# Mutating a nanobody against a head-tail adaptor protein

The nanobody covered a patch of a head-tail adaptor protein from Alphaproteobacteria, where a loop of charged and small nonpolar residues lay beside strands bearing aliphatic side chains. All structures and outcomes here are unverified model predictions, not measurements.

Target sequence: MIGNLRNRIELLAASRTVDAGGGAAVGYGVAASMWARVERLPSTTGLAGDRNVRLRRAAASIRRRADLAPGDRFRFDGVDYEIMSIEDDAADRHRVLLIGEEAAP

Starting nanobody: EVQLVESGGGLVQPGGSLRLSCAASDYIFRKYVMGWYRQAPGKGREFVAAINVIGDTEYADSVKGRFTISRDNSKNTVYLQMNSLRAEDTAVYYCAAERGLSREPEYWGQGTQVTVSS

Folding the sequences together gives this model.
């Protein structure tokens, strides 16, 4: 693949902390940093309460790994994306494609 | 209701083989990393193998080359094929469903005993 643009992304793992109410709060911390090929996709409609909002979408191609699941996140260009699906990268069998939607603030 | 159901444990001679099965609900099977852990008497649970939603696998060093994890999407079932069994493989084997990168199992089966007599 000639001319591929490489981008830096971070994979984010959920971490649990005890909040002031004694429950567990879920945060996300950087678990890994890697090169990826990233394509921005058409935005989609999400909900903030009962309001519709536009959410950015991105596809990130990374080296294949077994420890990712829907619900993990990746960060690209300052935006956190929730992984909605993991797919084979048709262009390279040694890579997977992470389909992300912008995580709500 | 029970989320994960293991089967296939038993008594086997050293060098023998067993296949463990874990049936999961459709939601868990489609959303979680499925894995196997084991616990020998007096020890903590240890990771054995995992398989993600698209079939990529990971193994503990102690079982690489001997154990194979696989999935059958038509049956929502994960298998652990255990070959070349050794006495140190004796343990209760637990099926687990874990959230991806956090490696925190959220659901556990009740466990199935594997005994390798030597």
């Amino acid at each position: 693949m000639i001319g591929n643009l490489r981008n830096r992304i971070e994979l984010l793992a959920a971490s649990r902390t005890v909040d002031a109410g004694g429950g567990a709060a879920v945060g996300y911390g950087v678990a890994a940093s890697m090169w990826a090929r990233v394509e921005r996709l058409p935005s989609t409609t999400g909900l903030a309460g009962d309001r519709n909002v536009r959410l950015r979408r991105a596809a990130a191609s990374i080296r294949r790994r077994a420890d990712l699941a829907p619900g993990d996140r990746f960060r690209f260009d300052g935006v956190d994306y929730e992984i909605m699906s993991i797919e084979d990268d048709a262009a390279d069998r040694h890579r997977v494609l992470l389909i992300g939607e912008e995580a709500a603030p | 209701e029970v989320q994960l159901v293991e089967s296939g444990g038993g008594l086997v001679q050293p060098g023998g083989s067993l296949r463990l099965s874990c049936a999961a609900s459709d939601y868990i099977f489609r959303k979680y990393v499925m894995g196997w852990y084991r616990q020998a008497p007096g020890k903590g649970r240890e990771f054995v193998a995992a398989i993600n939603v698209i079939g990529d696998t990971e193994y503990a060093d102690s079982v690489k080359g001997r154990f194979t994890i696989s999935r059958d999407n038509s049956k929502n079932t994960v298998y652990l094929q255990m070959n070349s069994l050794r006495a140190e493989d004796t343990a209760v084997y637990y099926c687990a469903a874990e959230r991806g990168l956090s490696r925190e199992p959220e659901y556990w089966g009740q466990g199935t005993q594997v005994t390798v007599s030597s």

Numbering runs sequentially along each chain, without an antibody scheme. In the binder's CDR2, Asn52 hydrogen-bonded to the backbone of target Arg65 and rested on Ala66, while binder Asp56 formed a salt bridge with target Arg64. Binder Val53 lay against target Pro70, and binder Ile54 against target Ile86 and Val96. From CDR3, Leu101 nestled among target Leu11, Ala13, Asp67, Leu68 and Asp72, its backbone hydrogen-bonding to Asp72 and the Asp67 backbone.

All mutations were in the binder, and each mutant was built from and compared with the best design so far, the incumbent.

## 1. p.Gly100Asp/p.Leu101Val

This CDR3 mutant was predicted to bind far more weakly, with no reliable placement on the target. Gly100 had skimmed the target loop near Asp67 and Asp72, which might repel another carboxylate. The shorter valine might also reach less of the surface that Leu101 had covered.

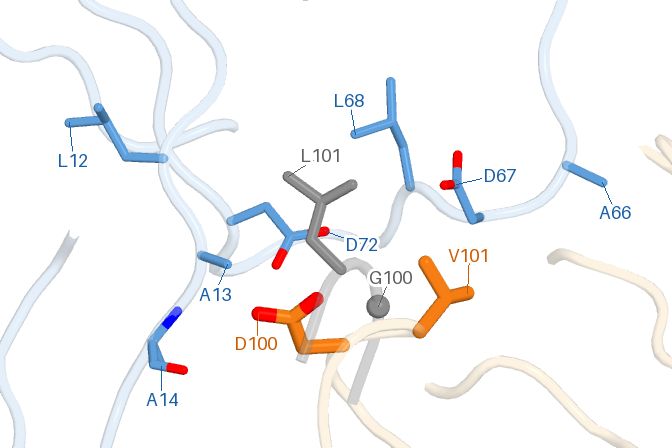
p.Gly100Asp/p.Leu101Val overlaid on the incumbent's pose near target Asp67, Leu68 and Asp72, with old side chains gray, new ones orange and target residues blue. Here and below, any dashes link polar atoms that lie close in one sampled model; a bond that most other predictions lack is treated as absent in the text.

## 2. p.Asn52Leu/p.Ile54Val/p.Leu101Thr

The calculation strongly disfavored this combination and found no convincing pose. Leucine lacks the amide with which Asn52 probably bonded to the target Arg65 backbone, and threonine offers less nonpolar surface than Leu101. Position 54 also lost a carbon beside target Ile86, so the cause could not be singled out.

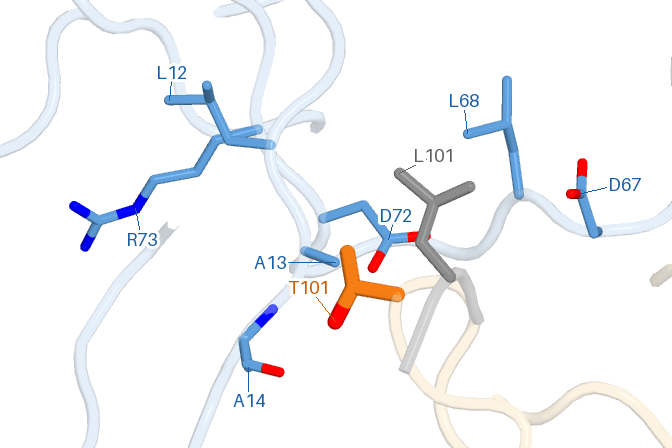
p.Leu101Thr overlaid on the incumbent's pose near target Ala13, Leu68 and Asp72.

## 3. p.Lys31Gly/p.Ile54Leu/p.Asp56Phe

Predicted binding was sharply reduced, and the complex could not be modelled with confidence. Phenylalanine could not replace the salt bridge from Asp56 to target Arg64, one plausible cause. The mutant also reshaped the side chain facing target Ile86 and Val96 and removed CDR1 Lys31, which had only grazed the loop.

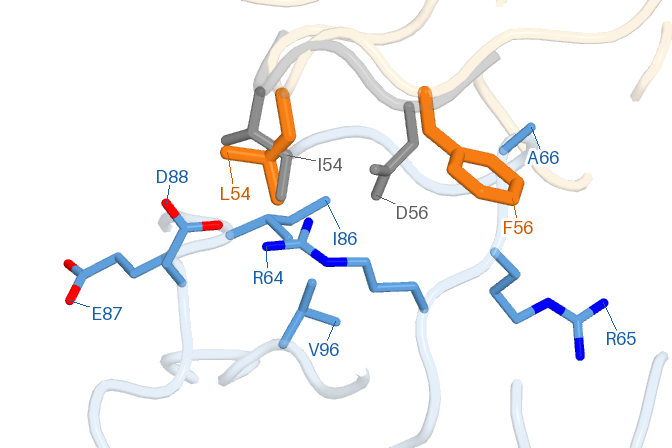
p.Ile54Leu/p.Asp56Phe with target Arg64, Ala66, Ile86 and Val96.

## 4. p.Arg30Ser/p.Thr57Ile

This pair was favored by the calculation and became the incumbent. In CDR1, Arg30 had made no lasting target contact, and serine merely brushed target Pro70. In CDR2, isoleucine grazed target Ala66 just as threonine had. Such faint contacts did not explain the gain.

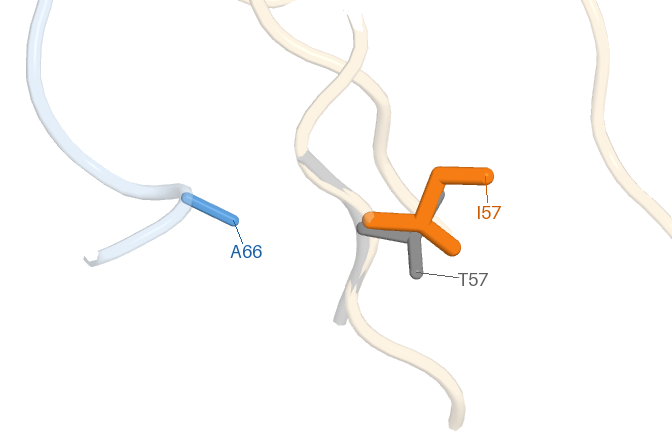
p.Thr57Ile beside target Ala66.

## 5. p.Lys31Trp/p.Asn52Glu

These mutations were expected to hurt badly, and no dependable pose emerged. Unlike asparagine, glutamate has no side-chain hydrogen-bond donor to offer the target Arg65 backbone, and it would bring negative charge near target Asp67. The bulky tryptophan by target Pro70 could also have contributed.

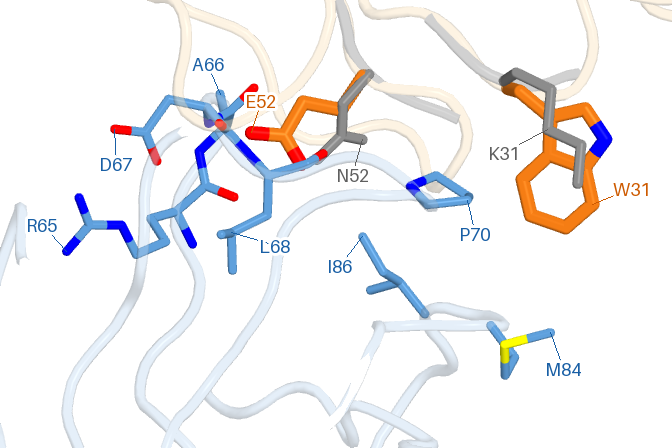
p.Lys31Trp/p.Asn52Glu overlaid on the incumbent's pose near target Arg65, Ala66, Asp67 and Pro70.

## 6. p.Val53Ile/p.Leu101Ile

Although conservative, these substitutions were predicted to diminish binding greatly. Ile53 still lay on target Pro70, while Ile101 kept leucine's partners and backbone hydrogen bonds and added packing against target Asp67. The contacts therefore did not account for the loss. Isoleucine branches closer to the backbone than leucine, which might have strained CDR3, but Ile53 could equally have been responsible.

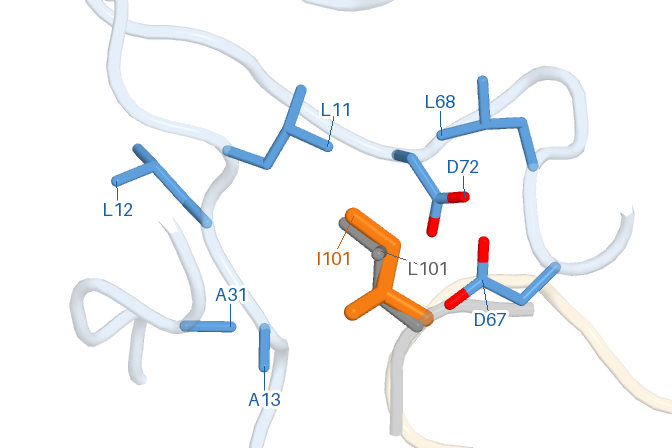
p.Leu101Ile among target Leu11, Ala13, Asp67, Leu68 and Asp72.

## 7. p.Val33Ala/p.Leu101Trp

The calculation weighed heavily against this mutant, leaving its position uncertain. Tryptophan may have been too large for the site leucine had occupied between target Leu11 and Leu68. In CDR1, alanine shortened a side chain that had lightly touched the target from Ala66 to Ala69.

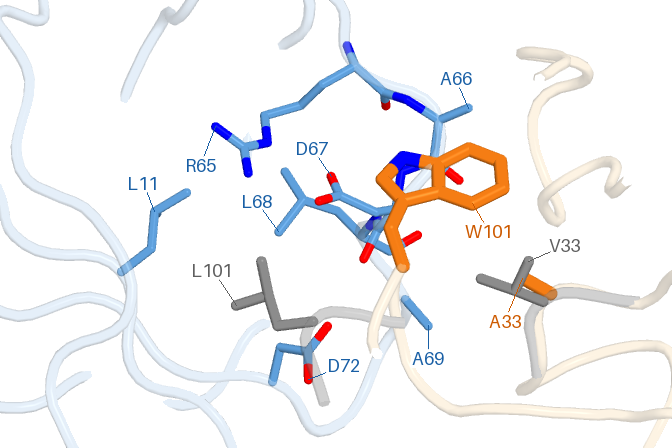
p.Val33Ala/p.Leu101Trp overlaid on the incumbent's pose near target Leu11, Asp67, Leu68 and Ala69.

## 8. p.Ser30Met/p.Gly100Ser

Much weaker binding was predicted, without a trustworthy pose. Ser30 had sat at the interface's edge, whereas Gly100 adjoined the closely packed Leu101. Glycine takes little room and permits unusual backbone angles, so even serine might have disturbed CDR3, though methionine's share was unknown.

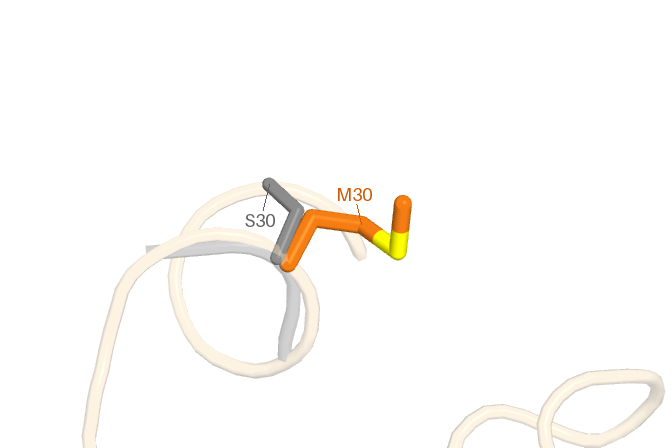
p.Ser30Met overlaid on the incumbent's pose, with no target residue near enough to draw.

## 9. p.Lys31Val/p.Leu101Phe

Predicted binding fell steeply, and the model settled on no clear arrangement. Phenylalanine kept position 101 hydrophobic, but its flat ring may have fitted poorly against target Ala13 and Leu68, suggesting that shape mattered too. Valine replaced a lysine that had only skimmed target Ala69 and Pro70.

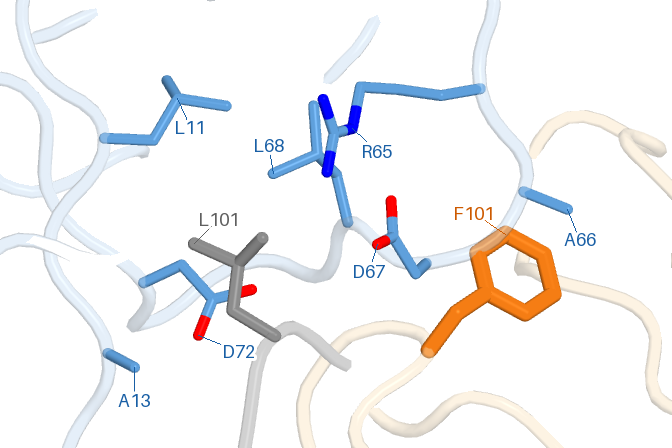
p.Leu101Phe overlaid on the incumbent's pose near target Leu11, Ala13, Leu68 and Asp72.

## 10. p.Ile54Val/p.Gly100Ser

This mutant was strongly disfavored and could not be placed reliably. Valine trimmed the side chain that had rested on target Ile86 and Val96, while serine again replaced the CDR3 glycine. Each mutation had already appeared in a disfavored combination, so neither could be blamed alone.

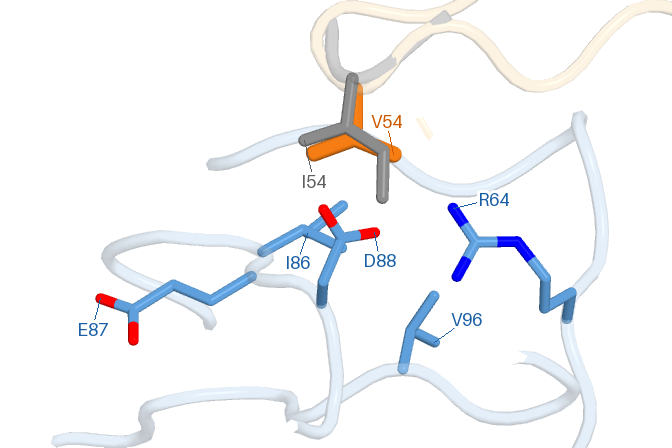
p.Ile54Val overlaid on the incumbent's pose near target Ile86, Glu87 and Val96.

## 11. p.Lys31Phe/p.Ser102Val

Predicted binding was essentially unchanged, and the incumbent stayed. Phe31 packed against target Pro70, as aromatic rings often do with proline, while Val102 in CDR3 only brushed target Ala13. However, binder Leu101 lost its packing with target Leu68 and its hydrogen bond to Asp72. The gain and losses may have cancelled.

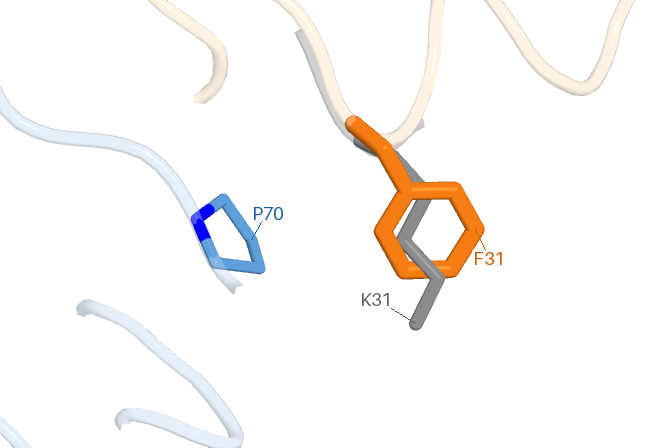
p.Lys31Phe beside target Pro70.

## 12. p.Asp56Ser/p.Gly100Arg

The model predicted a large drop in binding and offered no credible pose. Serine removed the charge that had paired with target Arg64. Arginine might seem a good match for target Asp67 and Asp72, but a site previously occupied by glycine may have had no room for it.

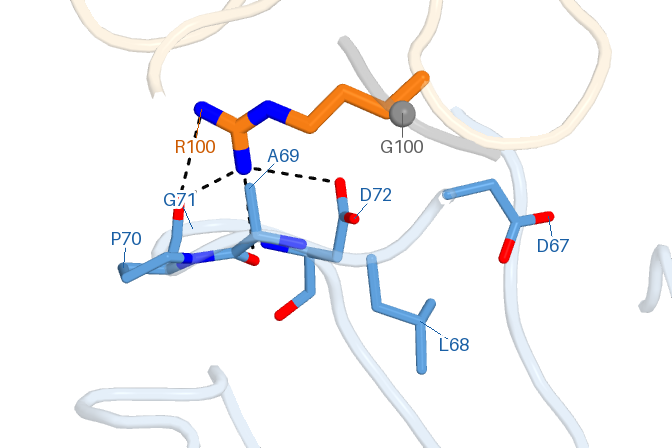
p.Gly100Arg near target Asp67, Ala69, Pro70 and Asp72.

## 13. p.Arg99Tyr/p.Gly100Tyr

These adjacent tyrosines were expected to hurt severely, and the pose became unreliable. Arg99 had only grazed target Pro70, and Gly100 the surrounding loop. The rings may have crowded that loop or displaced binder Leu101, consistent with the poor showing of the other mutants lacking Gly100.

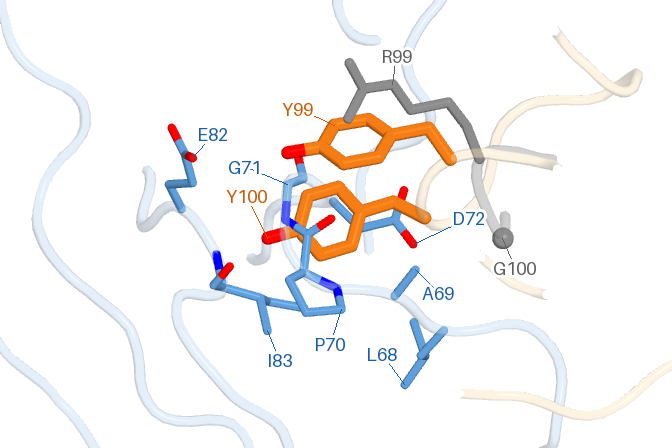
p.Arg99Tyr/p.Gly100Tyr overlaid on the incumbent's pose near target Ala69, Pro70, Gly71 and Asp72.

## 14. p.Lys31Asn/p.Ile54Val

This mutant was predicted to bind more tightly and took over as the incumbent. Asn31 skimmed target Ala69 and Pro70 as lysine had. Val54 kept target Ile86 but exchanged Val96 for Glu87, while binder Val53 gained Ile86 and binder Asp56 gained packing against target Arg65.

The smaller side chain may have let CDR2 settle differently, although Asn31 could share the credit. Valine's success here suggested that its companion mutations had caused the losses in mutants 2 and 10.

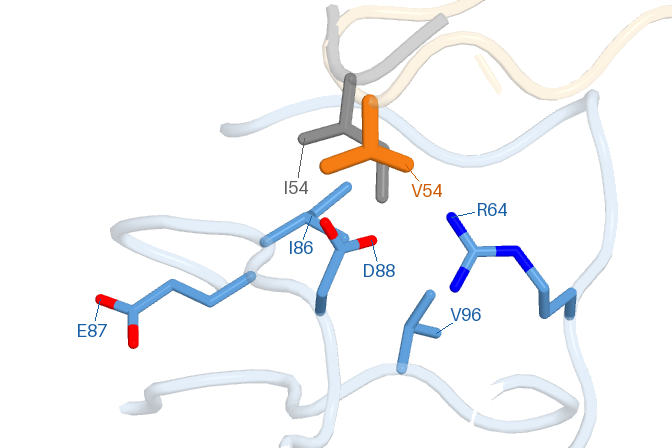
p.Ile54Val with target Ile86, Glu87 and Val96.

## 15. p.Val33Ile/p.Ile57Thr/p.Glu98Arg

Predicted binding was improved, and these mutations were carried forward. Val33 had by then been packing against target Asp67, and the longer isoleucine also reached Ala69. Position 57 reverted to threonine, still only grazing target Ala66. In CDR3, Glu98 had lacked a steady contact, while arginine lightly touched target Asp67, perhaps with a favorable charge effect but without a salt bridge.

Binder Arg99 gained a hydrogen bond to the target Pro70 backbone and no longer sat near the like-charged target Arg16. These changes apparently outweighed the loss of packing between binder Asp56 and target Arg65, and between binder Leu101 and target Leu11.

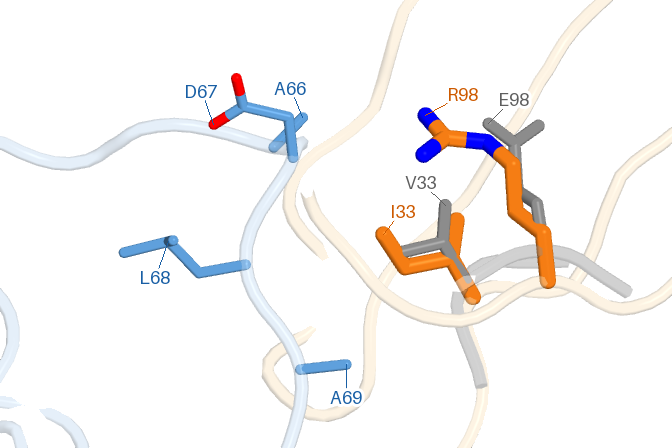
p.Val33Ile/p.Glu98Arg with target Asp67, Leu68 and Ala69.

## 16. p.Val54Ile/p.Asp56Glu/p.Leu101Glu

The calculation disfavored this mutant by a wide margin and gave no secure pose. Glutamate at 101 would put a negative charge where leucine had met target Ala13, Leu68 and Asp72, a likely mismatch. Glu56 kept its charge but might have been too long for the Arg64 salt bridge, and Ile54 undid the earlier shortening.

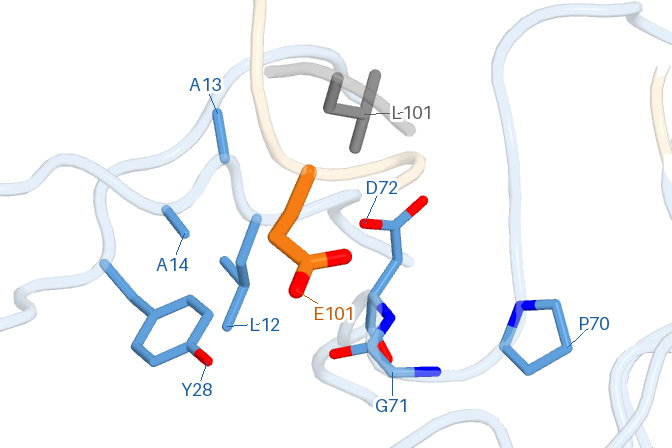
p.Leu101Glu overlaid on the incumbent's pose near target Ala13, Gly71 and Asp72.

## What the predictions favored

Mutant 15 was the best overall, differing from the start by p.Arg30Ser/p.Lys31Asn/p.Val33Ile/p.Ile54Val/p.Glu98Arg. It was predicted to bind far more tightly than the starting nanobody, though its interface was modelled with only moderate confidence.

Final nanobody: EVQLVESGGGLVQPGGSLRLSCAASDYIFSNYIMGWYRQAPGKGREFVAAINVVGDTEYADSVKGRFTISRDNSKNTVYLQMNSLRAEDTAVYYCAARRGLSREPEYWGQGTQVTVSS

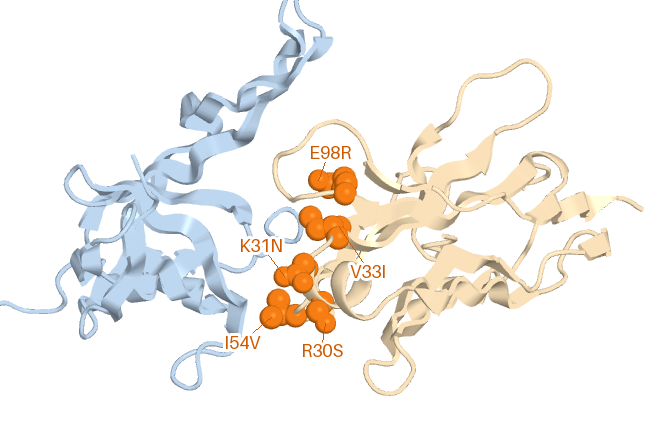
The whole final complex, with the target pale blue, the binder pale orange and side chains that differ from the start as orange spheres.

Because mutations always came in groups, each positional preference is an inference. In CDR3, the predictions favored leucine at 101 against target Ala13, Leu68 and Asp72, with its backbone bonded to that of Asp67, and glycine beside it at 100. Binder Arg99 supplied a hydrogen bond to the target Pro70 backbone.

In CDR2, they favored the amide of Asn52 at the target Arg65 backbone, the short acid Asp56 opposite target Arg64, and compact valines at 53 and 54 over target Pro70, Ile86 and Glu87. In CDR1, aliphatic Ile33 suited target Asp67 and Ala69. Small polar residues at binder positions 30 and 31 and arginine at 98 accompanied gains, making the rim look like the more promising place to vary.

The predictions argued against any side chain at binder position 100, against aromatic, beta-branched or acidic replacements for Leu101, and against replacing Asn52 or Asp56. Every mutant that altered one of these positions was strongly disfavored.